Nanobody design against a Lin0512 family protein

The target is a Lin0512 family protein: MAMTRMIVEIGMGTDLTGADYTKAAIRALKDALWHNSLTVAIAAGQKPEDMHVKVLVGVPKPDLVNKDEVLAVLPYGTREIEVVEGGLEIMNDEGTNLTLIANAAAIVSLNLPEA

Starting nanobody, numbered sequentially along the chain like the target: QVQLQESGGGLEQAGDSLRLSCAASGLTVSTNDMGWFRQAPGKEREFVAYISARRGSTYYTNSVKGRFTISRDNAKNTVYLQMNSLKPEDTAVYYCARLTLNLDTVPVTLEIYWGQGTQVTVSS

Co-folded model of the target and the binder:
């Protein structure tokens, strides 16, 4: 059996207060999923475990992301996460509020039968 | 109100062709993931074909690949299933569907809005 990369979707997520890295990463992943990549995987397969999802997250401080909480968004099965330096932190002019922007990609592969 | 109205079903002989239509109202077919499912007597409803929102990427269950084609006409807000080389095993009620992810659940789940169904019968 061959794994075939089926869809790459990208998303962005923010946390406008408190700089919660995990929340921003989850929002970025859900934004990526909103572009419909998982509907085809679930609809085509009897079992979601026949799919592999790789999550890439970019944030300014990768160590602050709880990877298990991000992965919990996805159906069970083969899944992995990599968190790298990226995203943006933006302080307001007053120095009182930090906005965090996370980026995410979801790479969905299905275990496709050979033609 | 969202409505999906299938039409075009009927009685066919093996080897014939048939085209199903799904007229949509209350949603736009070009911006929704759409699909066809079928349910044979005594069996569970099964996936047949899919067309993605916007890009129009298609995917088929193995038993129909090469024989069935899903398409859409955005001006008519209609999804089609062209069924060629029909087999008795294709006998089923065919349902048009709109698929969405429920992002409010952990993990996320698939939600399906079903049409009313149209009967396709294929005799040998």
């Amino acid at each position: 059996m061959a794994m075939t990369r089926m869809i790459v979707e990208i998303g962005m997520g923010t946390d406008l207060t408190g700089a919660d890295y995990t929340k921003a990463a989850i929002r970025a992943l859900k934004d990526a999923l909103w572009h419909n990549s998982l509907t085809v995987a679930i609809a085509a397969g009897q079992k979601p475990e026949d799919m592999h999802v790789k999550v890439l997250v970019g944030v300014p401080k990768p160590d602050l992301v709880n990877k298990d909480e991000v992965l919990a968004v996805l159906p069970y099965g083969t899944r992995e996460i990599e968190v790298v330096e990226g995203g943006l932190e933006i302080m307001n002019d007053e120095g009182t509020n930090l906005t965090l922007i996370a980026n995410a990609a979801a790479i969905v592969s299905l275990n496709l039968p050979e033609a | 109100q969202v409505q999906l109205q299938e039409s075009g079903g009927g009685l066919e002989q093996a080897g014939d062709s048939l085209r199903l239509s799904c007229a949509a109202s209350g949603l736009t077919v070009s911006t929704n993931d759409m699909g066809w499912f079928r349910q044979a007597p005594g069996k569970e409803r099964e996936f047949v074909a899919y067309i993605s929102a916007r890009r129009g990427s298609t995917y088929y269950t193995n038993s129909v690949k090469g024989r069935f084609t899903i398409s859409r006409d955005n001006a008519k807000n209609t999804v089609y299933l062209q069924m060629n080389s029909l087999k008795p095993e294709d006998t089923a009620v065919y349902y048009c569907a709109r698929l969405t992810l429920n992002l409010d659940t952990v993990p996320v789940t698939l939600e399906i809005y079903w049409g009313q169904g149209t009967q396709v019968t294929v005799s040998s």

All structures here, and every call on whether a change helps or hurts binding, come from computation rather than measurement.

Trial 1. The model says D33Y weakens the interface. In the starting design, Asp33 in CDR1 hydrogen-bonds to target Thr39. With tyrosine there, no reliable binding pose emerges, perhaps because the ring is too bulky for a spot occupied by a short polar group. The starting design remains the parent.

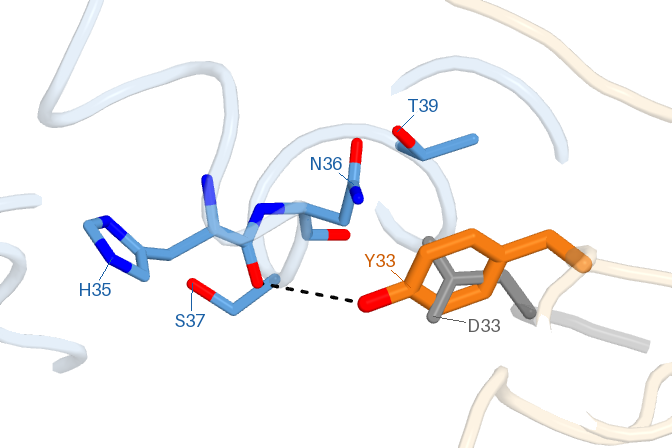
D33Y near target His35, Asn36, Ser37 and Thr39, with the old side chain gray, the new one orange and target residues blue. These views use one predicted model apiece and draw its polar contacts as dashes; the text goes by what most predictions agree on, which may be fewer bonds.

Trial 2. Predicted affinity after Y50A stands above the parent's. Tyr50 in CDR2 hydrogen-bonds to target Thr39 and rests against Val40, while alanine keeps only the Val40 contact. Binder Asp33 also loses its bond to Thr39 but now meets Val40, and framework Asn62 bonds to the backbone of target Leu112. Removing the ring may let the surfaces settle together in a way that outweighs the lost bonds. Y50A is carried forward.

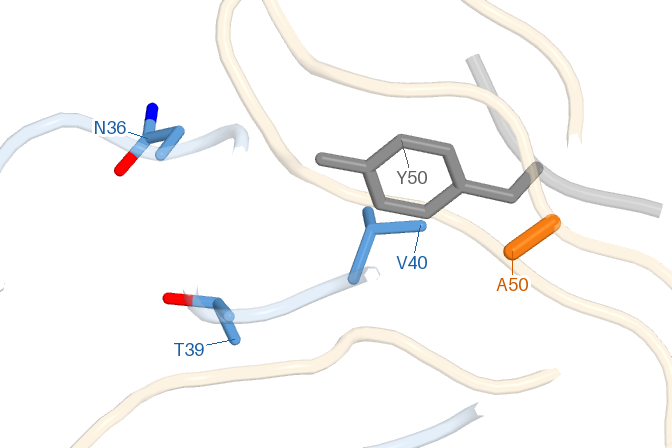
Y50A beside target Asn36, Thr39 and Val40.

Trial 3. D33N is a computed improvement on the parent. Both side chains lie against target Asn36, Thr39 and Val40, but asparagine adds a hydrogen bond to Asn36. An amide is about the size of a carboxylate, can donate as well as accept hydrogen bonds, and is less costly to bury. That plausibly offsets the loss of binder Asn62's bond to target Leu112. This variant becomes the parent.

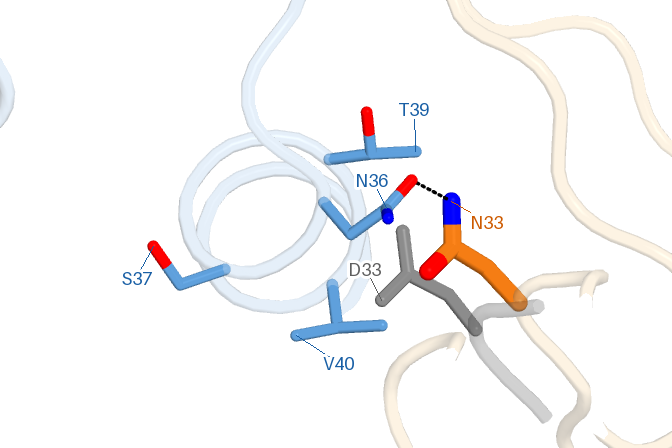
D33N among target Asn36, Ser37, Thr39 and Val40.

Trial 4. For the A53G variant, the predicted strength of binding shrinks sharply. The methyl of Ala53 in CDR2 sits against target Asn36, and glycine makes no lasting contact in its place. Binder Asn33 also loses its packing against target Thr39. Glycine's extra flexibility may loosen this patch on top of the missing methyl, and Ala53 stays.

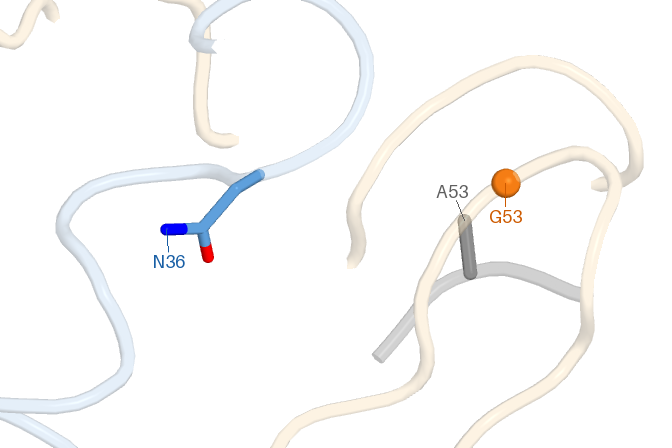
A53G next to target Asn36.

Trial 5. Y59T/L101M moves modelled affinity up. In the parent, Tyr59 in CDR2 covers target Arg5, Ile7, Val40 and Ala41, whereas threonine only grazes Val40, Ala44 and the target's Leu110. In CDR3, Leu101 contacts target Leu33, Thr39 and Ile42, and methionine keeps just Ile42. The new contacts appear elsewhere: binder Asn62 bonds to the backbone of target Asn111, the binder's Thr105 backbone bonds to target Lys30, and binder Val108 leans on that lysine. This suggests better overall seating, though neither change can take the credit alone. Both go into the parent.

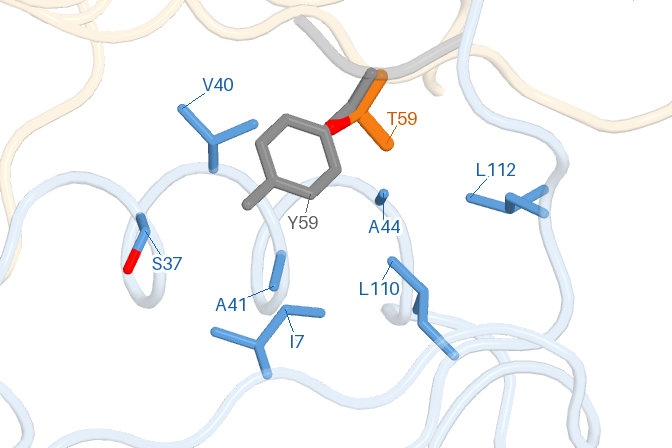
The Y59T half of Y59T/L101M, with target residues including Ile7, Val40, Ala41, Ala44 and Leu110.

Trial 6. The computed verdict on P107M is a large loss. Pro107 in CDR3 only skims the target from Ala72 to Pro75, and methionine makes firmer contact with Leu74 and Pro75. However, binder Phe47 comes off target Ala43, and binder Asn62 lets go of target Asn111 and Leu112. Proline restricts the backbone, so it probably matters more for loop shape than for what it touches. The parent keeps it.

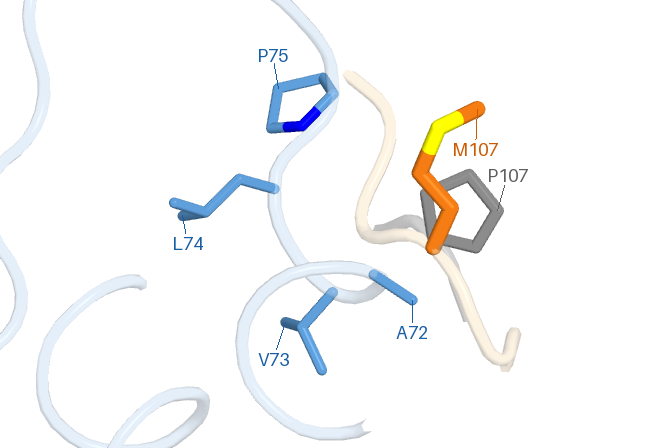
P107M alongside target Ala72, Val73, Leu74 and Pro75.

Trial 7. The model has N33D/M101L weakening the interface badly. This restores two starting residues while keeping Ala50 and Thr59. Binder Asp33 bonds to target Thr39 instead of Asn36, and Leu101 only brushes target Leu33, Thr39 and Ile42 where methionine sat firmly on Ile42. The bond from binder Asn62 to target Asn111 goes too. The result agrees with the preference for asparagine in trial 3, but the loss cannot be divided between the two changes. Neither is kept.

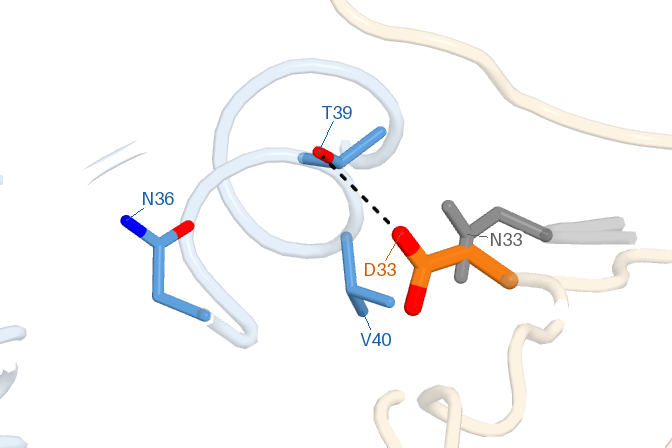
The N33D half of N33D/M101L, facing target Asn36, Thr39 and Val40.

Trial 8. After L99G, expected affinity falls far below the parent's. Leu99 in CDR3 makes only slight contact with target Thr39 and Ala43, yet with glycine, which just reaches Leu38, the whole pose shifts. Binder Asn33 loses target Asn36 and Val40, and a new salt bridge from binder Arg55 to target Glu9 does not compensate. Leucine likely supports the loop from its base, and it stays.

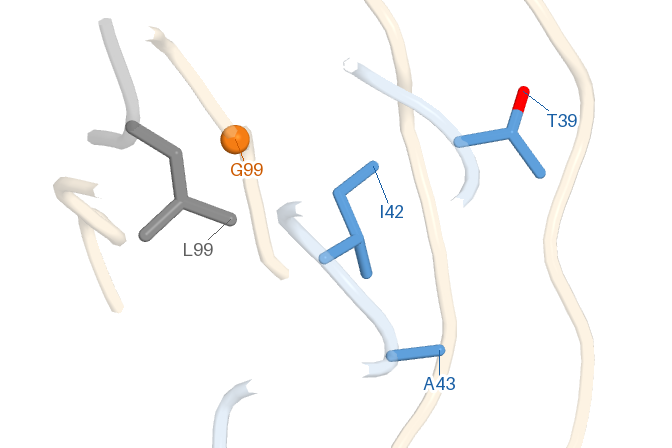
L99G near target Thr39, Ile42 and Ala43.

Trial 9. L110Q is a major predicted regression. The binder's Leu110, in CDR3, rests on target Ala43, and with glutamine the model cannot place the nanobody with confidence. A polar amide is probably a poor partner for this nonpolar spot on the helix. The parent is unchanged.

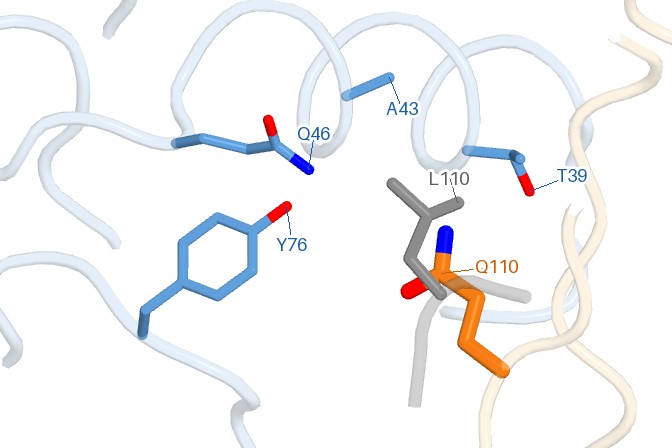
L110Q laid onto the parent's pose, near target Thr39, Ala43, Gln46 and Tyr76.

Trial 10. With T105S, computed binding strength drops steeply. Thr105 in CDR3 bonds to target Lys30 through its backbone, while serine is left with a glancing contact, and binder Val108 loses Lys30 as well. Serine has the same backbone atoms, so the inference is that threonine's branched side chain helps hold them in position. Thr105 is retained.

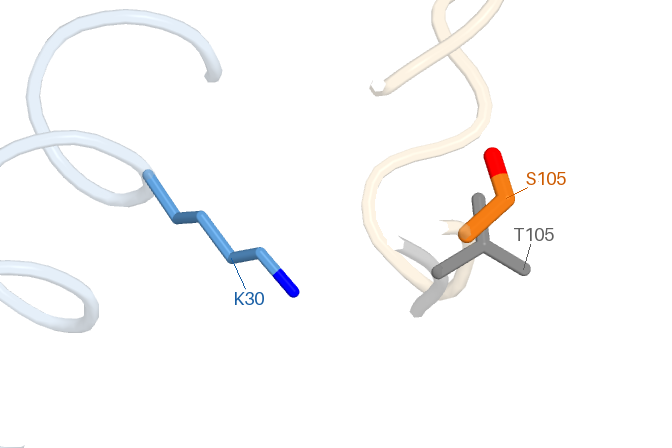
T105S beside target Lys30.

Trial 11. L110V sends predicted affinity down. Valine keeps this binder position hydrophobic, but it meets target Thr39 and Ile42 instead of Ala43. Binder Phe47 also loses Ala43, and the hydrogen bonds to target Asn111 and from binder Thr105 to target Lys30 disappear. The setback is milder than with glutamine, which suggests that nonpolar character matters most and leucine's reach matters too. Leucine stays.

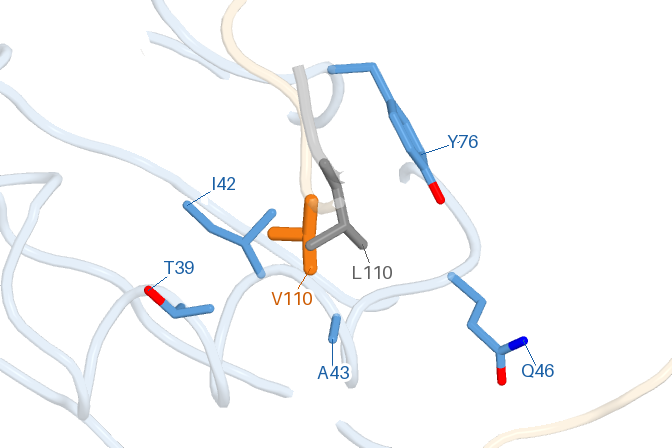
L110V with target Thr39, Ile42, Ala43, Gln46 and Tyr76.

Trial 12. N33G comes out as a heavy loss in the model. Glycine removes the binder side chain that bonds to target Asn36 and fits against Thr39 and Val40, and no trustworthy pose remains. Since tyrosine also fares poorly here, the site seems to need filling without overfilling. The parent keeps Asn33.

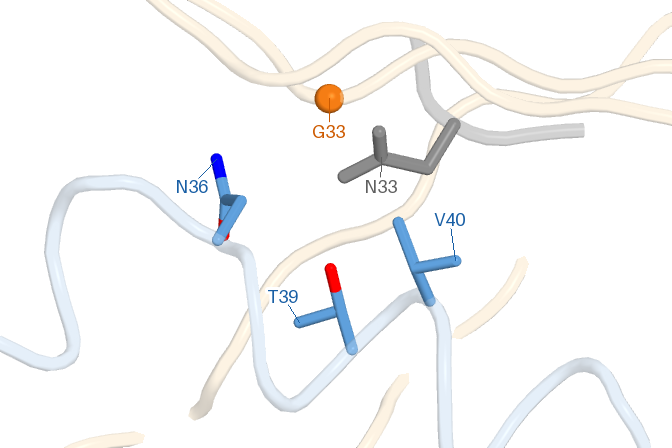
N33G opposite target Asn36, Thr39 and Val40.

Trial 13. The model says P107Y greatly weakens the interface. The binder proline's light contact with target Ala72 through Pro75 gives way to an uncertain pose, so there are no new contacts to interpret. As with methionine, losing the backbone constraint is a plausible cause, and added bulk may contribute. Pro107 stays.

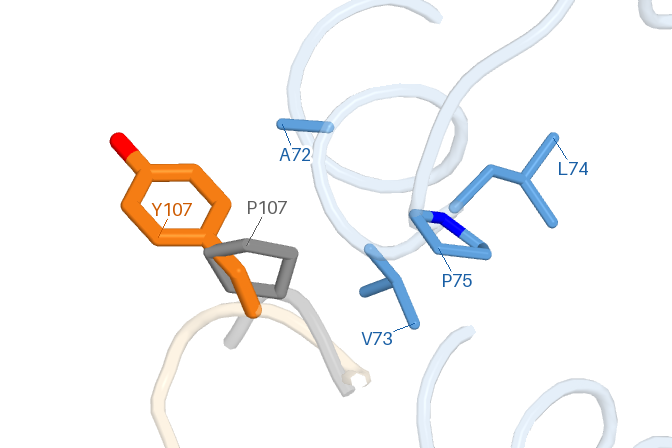
P107Y near target Ala72, Val73, Leu74 and Pro75.

Trial 14. Predicted affinity after A53M/D104Y sits far below the parent's. Binder Ala53 lies against target Asn36, and Asp104 in CDR3 is only just in contact with target Lys30. The variant has no dependable pose. Methionine could crowd Asn36, or tyrosine could disturb the loop and remove a favorable charge near the lysine, but this trial cannot separate those explanations. Both changes are dropped.

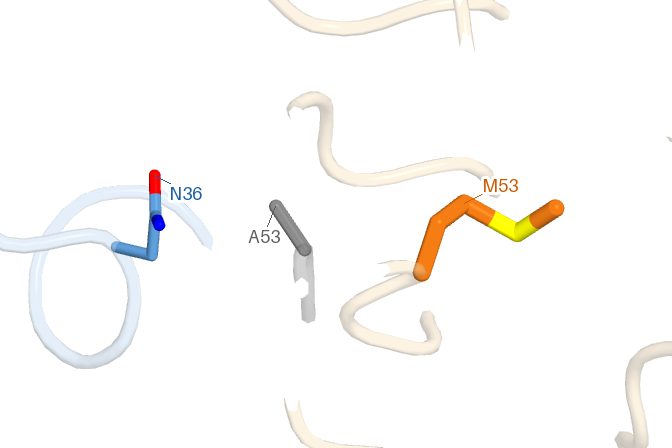
The A53M half of A53M/D104Y, laid onto the parent's pose beside target Asn36.

Trial 15. V108I is a large step back in computed binding. Val108 in CDR3 nestles against target Lys30, Leu33 and Pro75 and makes a backbone-to-backbone hydrogen bond with Val73. Isoleucine keeps that bond and adds packing on Val73, but loses Lys30. Binder Leu103 also comes off target Leu33, and binder Asn62 trades target Asn111 and Leu112 for Pro113. One extra carbon appears to be too much for a snug site, so valine stays.

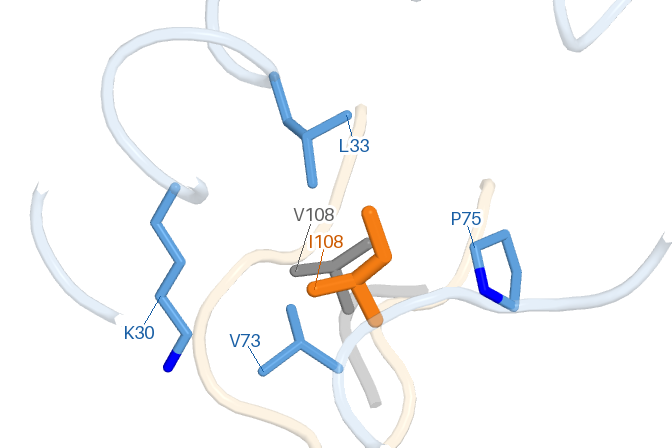
V108I among target Lys30, Leu33, Val73 and Pro75.

Trial 16. For the I51H variant, modelled binding strength shrinks a great deal. Ile51 in CDR2 hardly reaches target Val40, and histidine has no consistent target contact, so direct contacts explain little. The effect may come from within the nanobody, where this isoleucine usually packs into the fold. Binder Asn33 loses its bond to target Asn36 and binder Ala53 loses its contact there, while the Arg55 salt bridge to target Glu9 again appears without rescuing the design. The parent stands.

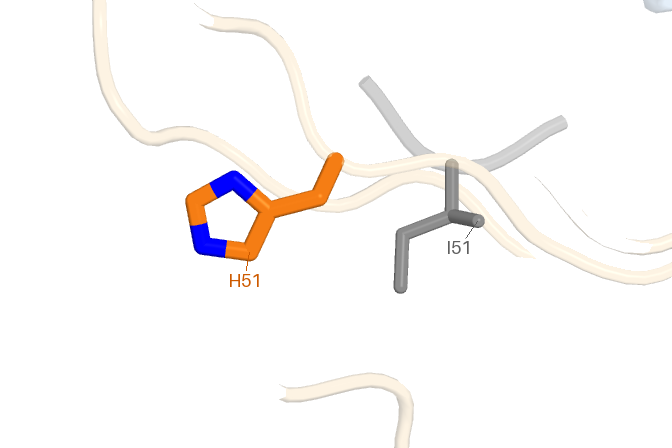
I51H, with no target residue close enough to be drawn.

Trial 17. N33E takes predicted affinity sharply down. Glutamate is longer than the binder's asparagine and is charged, and at neutral pH it cannot donate a hydrogen bond. It probably fits poorly against target Asn36, Thr39 and Val40, and the model settles on no convincing pose. Asn33 is kept.

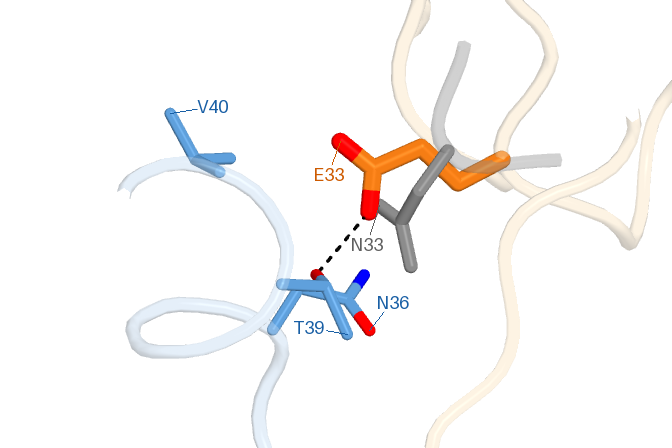
N33E facing target Asn36, Thr39 and Val40.

The best design is the one from trial 5, carrying D33N/Y50A/Y59T/L101M. It is predicted to bind far better than the start, and its modelled interface is confident.

Final sequence: QVQLQESGGGLEQAGDSLRLSCAASGLTVSTNNMGWFRQAPGKEREFVAAISARRGSTTYTNSVKGRFTISRDNAKNTVYLQMNSLKPEDTAVYYCARLTMNLDTVPVTLEIYWGQGTQVTVSS

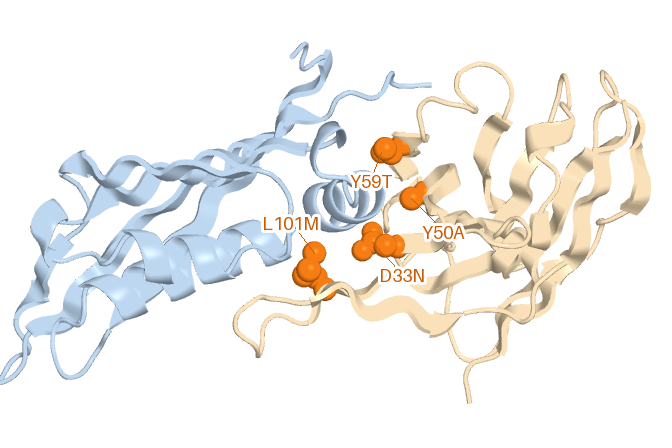
The final complex, with the target pale blue, the binder pale orange and the side chains that differ from the start as orange spheres.

Along the target's Asn36 to Ala44 stretch, the predictions favor compact side chains and nonpolar packing. Binder position 33 does best with a short neutral amide that bonds to target Asn36. Alanine suits binder positions 50 and 53, against target Val40 and Asn36 respectively. Binder Phe47 and Leu110 cover target Ala43, and Met101 covers Ile42, although methionine is favored only as a pair with Thr59.

Around target Lys30 and the Ala72 to Pro75 stretch, the predictions favor a precisely shaped CDR3. The backbones of binder Leu103 and Thr105 bond to Lys30, and that of Val108 bonds to Val73. The side chains of binder Leu103, Val106 and Val108 supply hydrophobic contact with target Leu33, Trp34, Ala72, Val73 and Pro75. On the framework side, binder Asn62 and Lys65 meet target Asn111 to Pro113, though neither is tested directly.

The predictions argue against bulky or acidic residues at binder position 33, glycine at 33, 53 or 99, and a polar or shorter side chain at 110. They also disfavor replacing binder Ile51, Leu99 or Pro107 just because these make little contact, and even swaps as mild as T105S and V108I carry a large computed cost.